Student: The target is the flagellar export protein FliJ from Castellaniella sp.: MEKTQLDTLLRLKQEDCDQAGERLSALNARRTQAEAQLNQLNAYHQDYRERFQADAGHGLSAAKYANFHRFIATLEGAISQQNKAVAQLDGQVARQRQNWTAERRQLHAYETLQQRQTQQEAEQLQRREQREHDEIAARLLQAKAQER

The starting nanobody, numbered sequentially like the target, is: QVQLQESGGGLVQAGGSLRLSCAASGGTSSINAMAWFRQAPGKAREFAAGIMLSVSVTDYEDSVKGRFTISRDNAKNTMYLQMNSLKPEDTAVYYCAAGRDWSLFLDPRPGEADYWGKGTQVTVSS

Modelled complex:
């Protein structure tokens, strides 16, 4: 493989790896936001129950008792839905992390090939220079031998 | 102070739809709940739909559940009420309300709201 083809593949794989990392970062941000919303729902659920208990200590109207039971089921449903959303995002993050890791591994493989190619070129140049030096030395020795 | 301005009311035939808006301005960061109330001729002002802002949880009076949908645009501090399948019984002045420490769905009484809009008339003809 020509060096310019390998350099081009490296650049393309670097872009792929960067794009995969950006997608992973975006998914992590969405997961964090979804978890924060779940925490807010749980906190509200607790606050709603506490306010109901405080009212019960001072005598409840039938309306407040009915309102509590009607809405508590709705609130618990919202929490259940948000738990499912977080779980779905956890799965998406896990899959994208695997994709990103695979892209990084492939990039590393191309980097290793580039390093090997550079080393092989350096070794070939060194051998060529050594042969040139040997030829120069041989000509000098021949020239000296003819003086006499 | 928080100021609430309703819009979107009007006359519609039974079965039709309207979308109400309530734009909030002023110190809106202090409110935790917003709601729509309605007052039919000769009747008390009654809860129709509401939202707890921090958690975006909604609930509805039974007679409008499934027909009305509350939503909001946080960037514009605007709450909406989409009213579908309207009936003559829905005819009322609709008010936007907001509160600062309002346990809205435990106690949806008008007296618990801190701020009110001027109201918008919705009339549904048969």
């Amino acid at each position: 493989m020509e060096k310019t083809q390998l350099d081009t593949l490296l650049r393309l794989k670097q872009e792929d790896c960067d794009q995969a990392g950006e997608r992973l970062s975006a998914l992590n941000a969405r997961r964090t936001q979804a978890e924060a919303q779940l925490n807010q729902l749980n906190a509200y659920h607790q606050d709603y129950r506490e306010r109901f208990q405080a009212d019960a200590g001072h005598g409840l109207s039938a309306a407040k008792y009915a309102n509590f039971h009607r809405f508590i089921a709705t609130l618990e449903g919202a929490i259940s839905q948000q738990n499912k959303a977080v779980a779905q995002l956890d799965g998406q993050v896990a899959r994208q992390r695997q994709n990103w890791t695979a892209e990084r591994r492939q990039l590393h493989a191309y980097e290793t090939l580039q390093q090997r190619q550079t080393q092989q070129e350096a070794e070939q140049l060194q051998r060529r220079e050594q042969r040139e030096h040997d030829e120069i030395a041989a000509r000098l020795l021949q020239a000296k031998a003819q003086e006499r | 102070q928080v100021q609430l301005q309703e819009s979107g009311g009007g006359l519609v035939q039974a079965g039709g739809s309207l979308r109400l808006s309530c734009a909030a301005s002023g110190g809106t960061s202090s409110i935790n709940a917003m709601a729509w109330f309605r007052q039919a001729p000769g009747k008390a002002r009654e809860f129709a739909a509401g939202i707890m802002l921090s958690v975006s949880v909604t609930d509805y009076e039974d007679s409008v559940k499934g027909r009305f949908t509350i939503s909001r645009d946080n960037a514009k501090n605007t709450m909406y009420l989409q009213m579908n399948s309207l009936k003559p019984e829905d005819t009322a002045v609709y008010y936007c309300a907001a509160g600062r420490d309002w346990s809205l769905f435990l106690d949806p009484r008008p007296g618990e709201a801190d701020y009110w809009g001027k109201g918008t008339q919705v009339t549904v003809s048969s």

Tutor: Every structure here, and every verdict on whether binding rises, falls or holds, is computed rather than measured.

Student: Assume V57G/T58R/S103M is introduced. Is binding predicted to drop?

Tutor: Yes, it is predicted to drop, so the starting sequence remains the working design. There, the binder's CDR2 residue Val57 rests against target Phe71, Thr58 only grazes the target, and Ser103 in CDR3 hydrogen-bonds to target Arg51. Glycine removes a hydrophobic side chain and methionine lacks serine's hydroxyl. Either might matter, but the variant has no reliable pose to tell us.

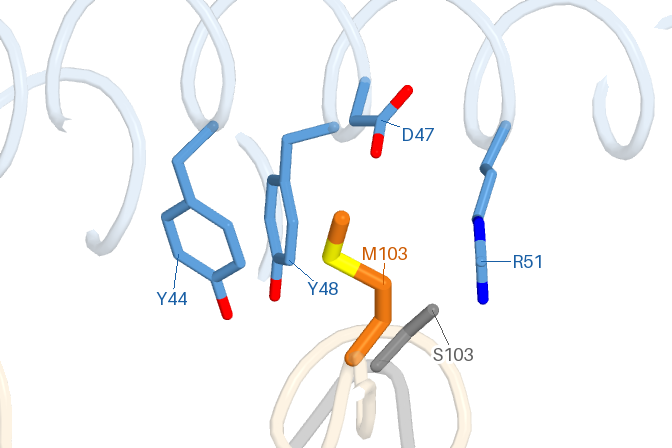
S103M near target Tyr44, Asp47, Tyr48 and Arg51, with the old side chain in gray, the new in orange and target residues in blue. Here and below, any dashes link polar atoms that lie close in one sampled model; some don't hold up in repeat predictions, and the text doesn't count them.

Student: With D59N/L106M/D107S, does the binder become less sticky?

Tutor: Yes, less sticky in the prediction, and we set it aside. The binder's Asp59 in CDR2 and Asp107 in CDR3 form salt bridges with target Arg70 and Lys64, while its Leu106 nestles among target Tyr48, Arg51, Phe52 and Phe68. Neutralizing both acids plausibly costs attraction to those basic residues, though the new contacts are uncertain.

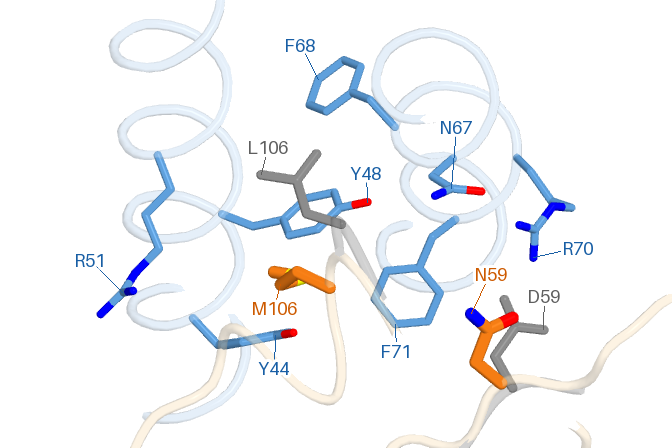
L106M and D59N, overlaid on the earlier pose, near target Tyr48, Phe68, Arg70 and Phe71.

Student: Could D59K/F105L/D107T give a tighter hold?

Tutor: No, the predicted hold is looser. Lysine puts a positive charge where the binder paired with target Arg70, and threonine cannot keep the salt bridge to target Lys64. CDR3 also loses the Phe105 ring that lies against target Phe71. With no settled placement for this design, the blame cannot be divided.

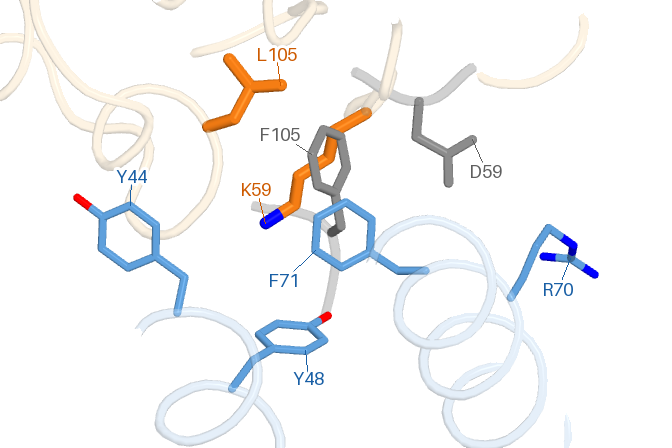
D59K and F105L near target Tyr44, Tyr48, Arg70 and Phe71.

Student: Is D59E/L106P favourable or unfavourable for binding?

Tutor: Unfavourable, as modelled. Glutamate keeps the charge facing target Arg70 but reaches farther. The binder's Leu106 makes a backbone hydrogen bond to target Asn67, and proline, which restricts the backbone and has no amide hydrogen, could disturb it. That is only inference, since the binder finds no convincing position.

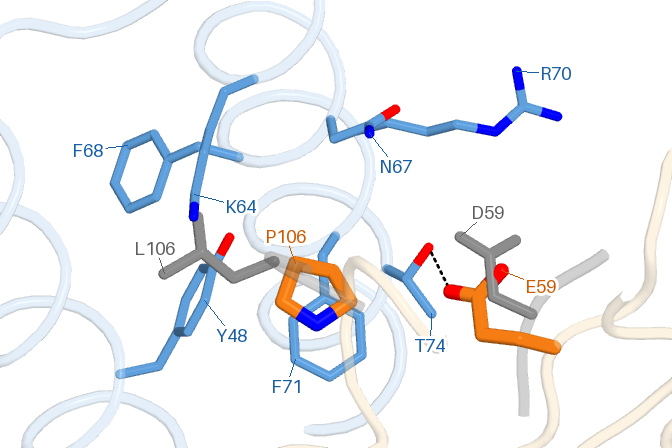
L106P and D59E near target Tyr48, Asn67, Phe68 and Arg70.

Student: Does S54R/V57T make the binder stick better?

Tutor: No, predicted binding is much worse, and we still keep the starting sequence. Ser54 in CDR2 only brushes target Gln37 and Gln40, and arginine may be too bulky there. Threonine is shaped like the binder's Val57 but brings a hydroxyl to the hydrophobic contact with target Phe71. No trustworthy pose emerges to test either idea.

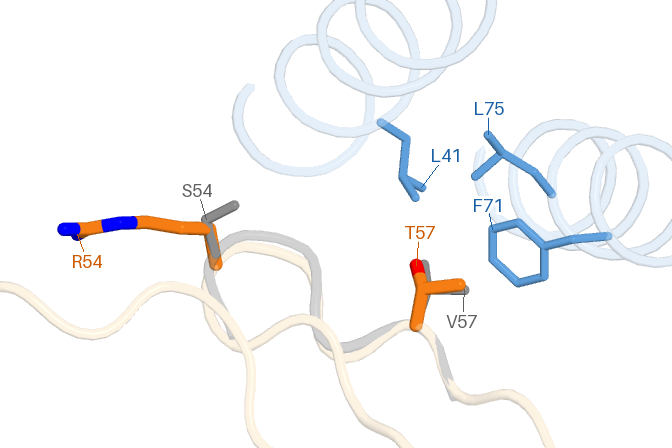
S54R and V57T, overlaid on the earlier pose, with target Leu41, Phe71 and Leu75.

Student: Would S54T/L106V/P108G tighten or loosen the grip?

Tutor: It is predicted to tighten it, and this becomes the working design. The binder's Thr54 hydrogen-bonds to target Gln40, and the shorter Val106 sits against target Tyr48 and Phe71. Pro108 scarcely reached target Asn67, and Gly108 makes no lasting contact. Elsewhere in CDR3, Trp102 gains contact with target Tyr44 and a hydrogen bond to target Asp47, while the binder's Val55 and Ser103 lose their hydrogen bonds to target Gln37 and Arg51. A smaller side chain and a freer backbone may let the loop reseat, but no single swap can take the credit.

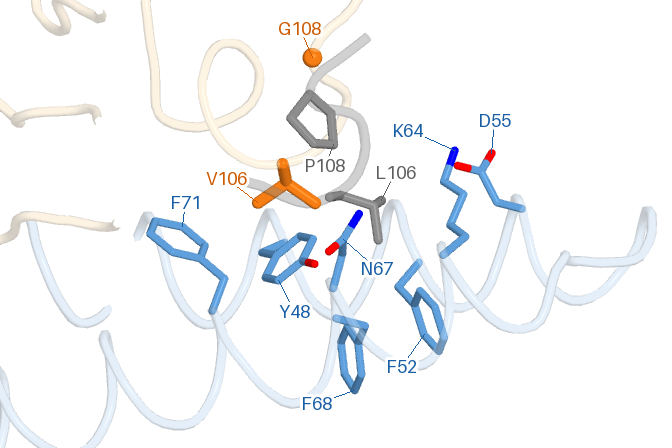
L106V and P108G near target Tyr48, Asn67, Phe68 and Phe71.

Student: Suppose we add D101E/W102I/R109E, all in CDR3. Is binding predicted to drop?

Tutor: Yes, it is, so these are not carried forward. The charges look reasonable: the binder's Glu101 keeps the salt bridge to target Arg51 without Asp101's closeness to target Asp47, and replacing its Arg109 removes a positive charge near target Lys64. But Trp102 spans target Tyr44, Asp47, Tyr48, Arg51 and Phe71, whereas isoleucine reaches only Tyr44. Losing the ring probably outweighs any electrostatic relief.

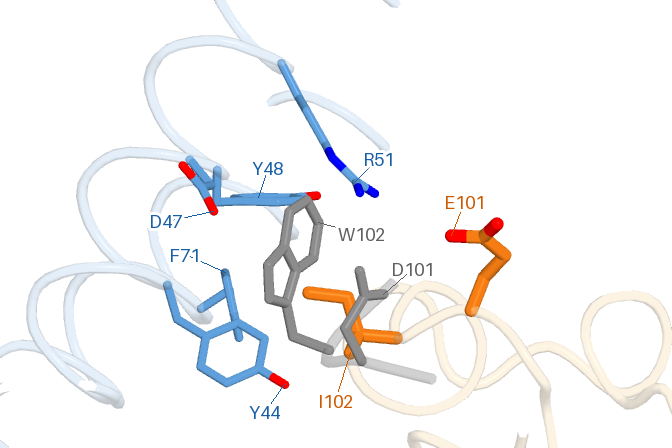
W102I and D101E near target Tyr44, Asp47, Tyr48, Arg51 and Phe71.

Student: Does N32T/D59N/S103D leave the binder less sticky?

Tutor: Yes, it is expected to be less sticky. The binder's Asn32, in CDR1, and Ser103 have only glancing contact with target Tyr44 and Arg51. The clearest chemical loss is Asp59's charge opposite target Arg70, although the modelled complex is too uncertain to confirm that as the cause.

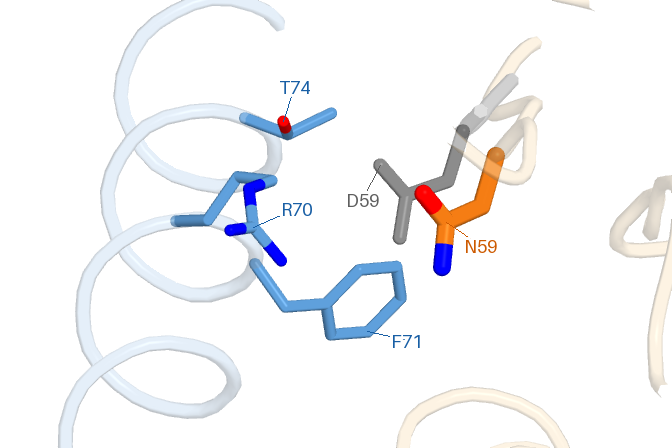
D59N near target Arg70, Phe71 and Thr74.

Student: Could V57T/D59N give a firmer hold?

Tutor: No, the computed hold is far looser, with no dependable pose. The binder's Val57 now lies at the edge of a mostly hydrophobic patch including target Leu41, Phe71, Leu75 and Ala78. Adding polarity there while giving up the salt bridge to target Arg70 may weaken CDR2 in both places.

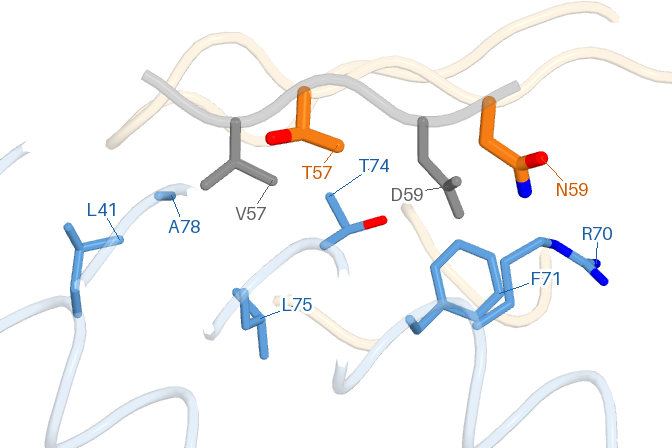
D59N and V57T near target Leu41, Arg70, Phe71, Leu75 and Ala78.

Student: Is I31L/W102F favourable or unfavourable?

Tutor: Strongly favourable in the prediction, and it becomes the working design. Neither isoleucine nor leucine at CDR1 position 31 keeps steady contact with the target. The binder's Phe102 gives up tryptophan's hydrogen bond to target Asp47, but stays against target Tyr44, Tyr48 and Phe71 and gains a backbone hydrogen bond to Tyr48. In CDR2, Met52 now reaches target Phe71 and Leu75, and Val57 meets target Ala78. The smaller ring may let both loops sit more snugly, though an indirect effect of Leu31 cannot be excluded.

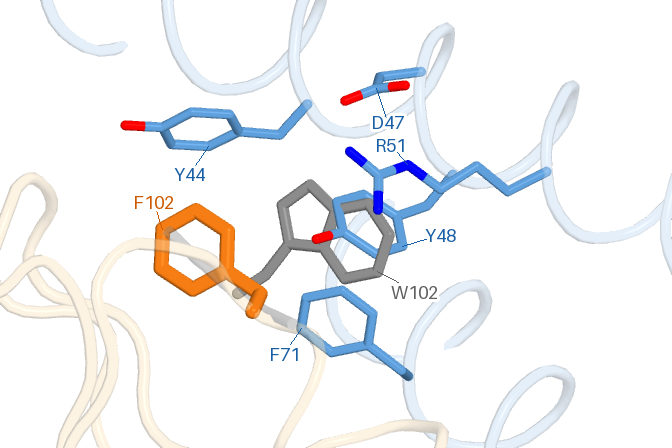
W102F near target Tyr44, Asp47, Tyr48, Arg51 and Phe71.

Student: Does T54K/F102Y/D107W improve sticking?

Tutor: No, it worsens predicted binding, so the working design stands. The binder's Tyr102 does add hydrogen bonds to target Asp47 and Arg51. However, its Lys54 merely leans on target Gln40, where Thr54 now hydrogen-bonds to target Tyr44, and its Trp107 trades the salt bridge for plain contact with target Lys64 and Asn67. The binder's contacts with target Leu75 and Ala78 also go, as does that of framework Phe47 with target Arg70. The new hydrogen bonds apparently do not repay these losses.

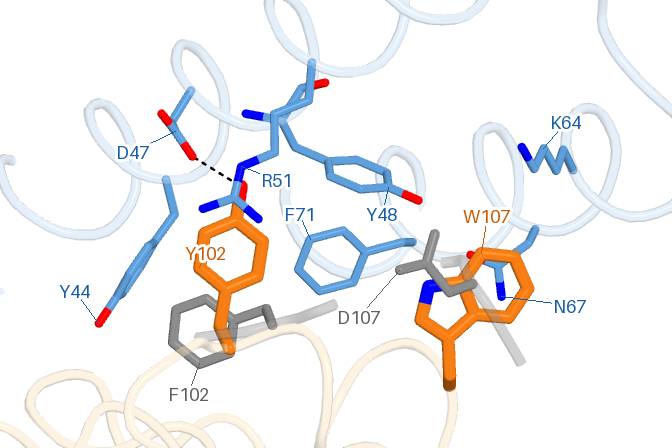
F102Y and D107W near target Asp47, Tyr48, Arg51, Lys64 and Asn67.

Student: Would V57I/F105G/D107S tighten or loosen the grip?

Tutor: Loosen it greatly, by prediction. The binder's Phe105 lies against target Phe71 and makes a backbone hydrogen bond to target Arg70. Glycine removes the ring and may slacken the loop, serine drops the charge facing target Lys64, and isoleucine adds bulk beside target Ala78. All are suspects, as the binding arrangement is unresolved.

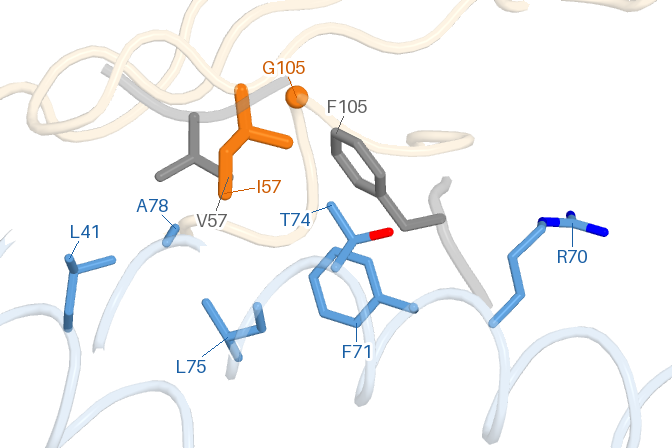
V57I and F105G near target Arg70, Phe71, Leu75 and Ala78.

Student: Assume D101N/F102L goes in. Is binding predicted to fall?

Tutor: Yes, predicted to fall sharply, leaving no credible pose. The binder's Asp101 now only skims target Tyr48 and Arg51, so suspicion rests more on losing Phe102. Like isoleucine earlier, leucine is hydrophobic but offers no flat face to the target's aromatic residues. Neither swap is tested alone, though.

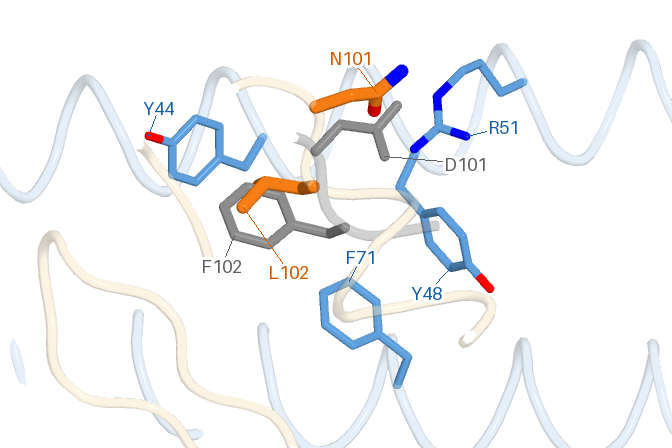
F102L and D101N near target Tyr44, Tyr48, Arg51 and Phe71.

Student: With V55L/F105P/D107L, is the binder less sticky?

Tutor: Yes, far less sticky as modelled. Val55 in CDR2 fits against target Gln40, Leu41 and Tyr44, where leucine might crowd it. Proline removes the ring beside target Phe71, and leucine at binder position 107 cannot pair with the charge of target Lys64. Where this design would sit is unclear, so these remain possibilities.

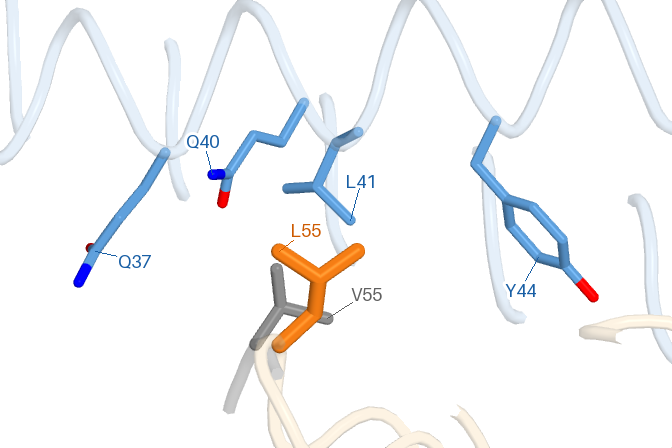
V55L near target Gln37, Gln40, Leu41 and Tyr44.

Student: Could V57I/T58V/D107N strengthen the hold?

Tutor: No, the predicted hold is much weaker. The swaps look mild: a slightly larger side chain beside target Ala78, a lost hydroxyl that hardly meets target Thr74, and an amide replacing the acid facing target Lys64. Tight space or the missing salt bridge could be responsible, but without a firm pose the size of the drop is unexplained.

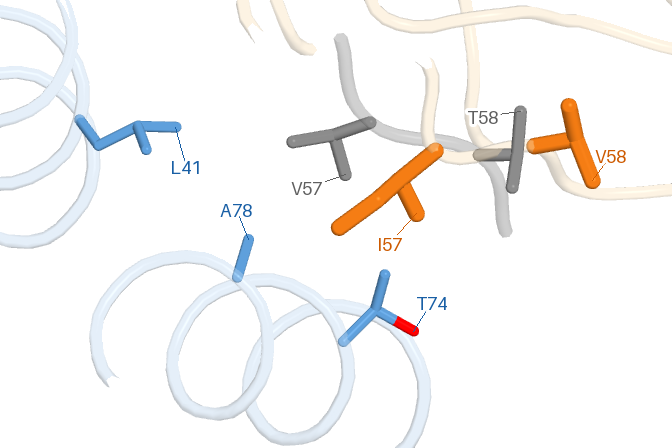
V57I and T58V near target Leu41, Thr74 and Ala78.

Student: Which design comes out best overall?

Tutor: The working design, carrying I31L/S54T/W102F/L106V/P108G. It is predicted to bind far better than the start, with moderate confidence in its interface. Its sequence is: QVQLQESGGGLVQAGGSLRLSCAASGGTSSLNAMAWFRQAPGKAREFAAGIMLTVSVTDYEDSVKGRFTISRDNAKNTMYLQMNSLKPEDTAVYYCAAGRDFSLFVDGRPGEADYWGKGTQVTVSS

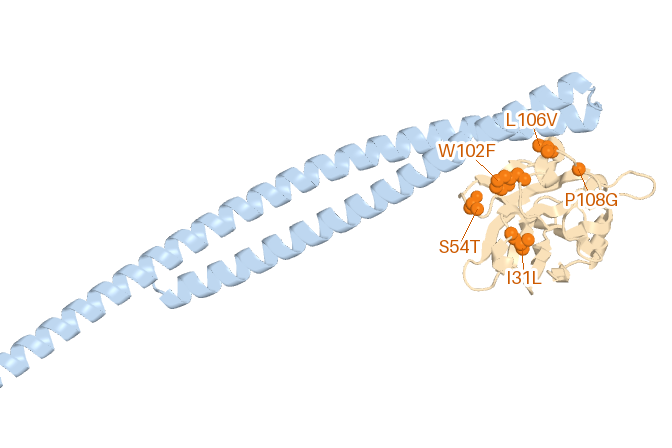
The whole final complex, with the target pale blue, the binder pale orange and side chains that differ from the start as orange spheres.

Student: So what does this target want from a binder?

Tutor: The predictions favour covering the target's helical aromatic patch of Tyr44, Tyr48, Phe68 and Phe71 with phenylalanines at binder positions 102 and 105 and a compact valine at 106. The binder's Met52, Val55 and Val57 extend that hydrophobic cover to target Leu41, Leu75 and Ala78, while its small, polar Thr54 hydrogen-bonds to target Tyr44. Aspartates at binder positions 59 and 107 match target Arg70 and Lys64.

The predictions disfavour designs that replace either aspartate or Val57, remove the ring at binder position 102 or 105, or put a long basic side chain at 54. Because the swaps always come in groups, these are patterns across designs, and each residue's own contribution remains an inference.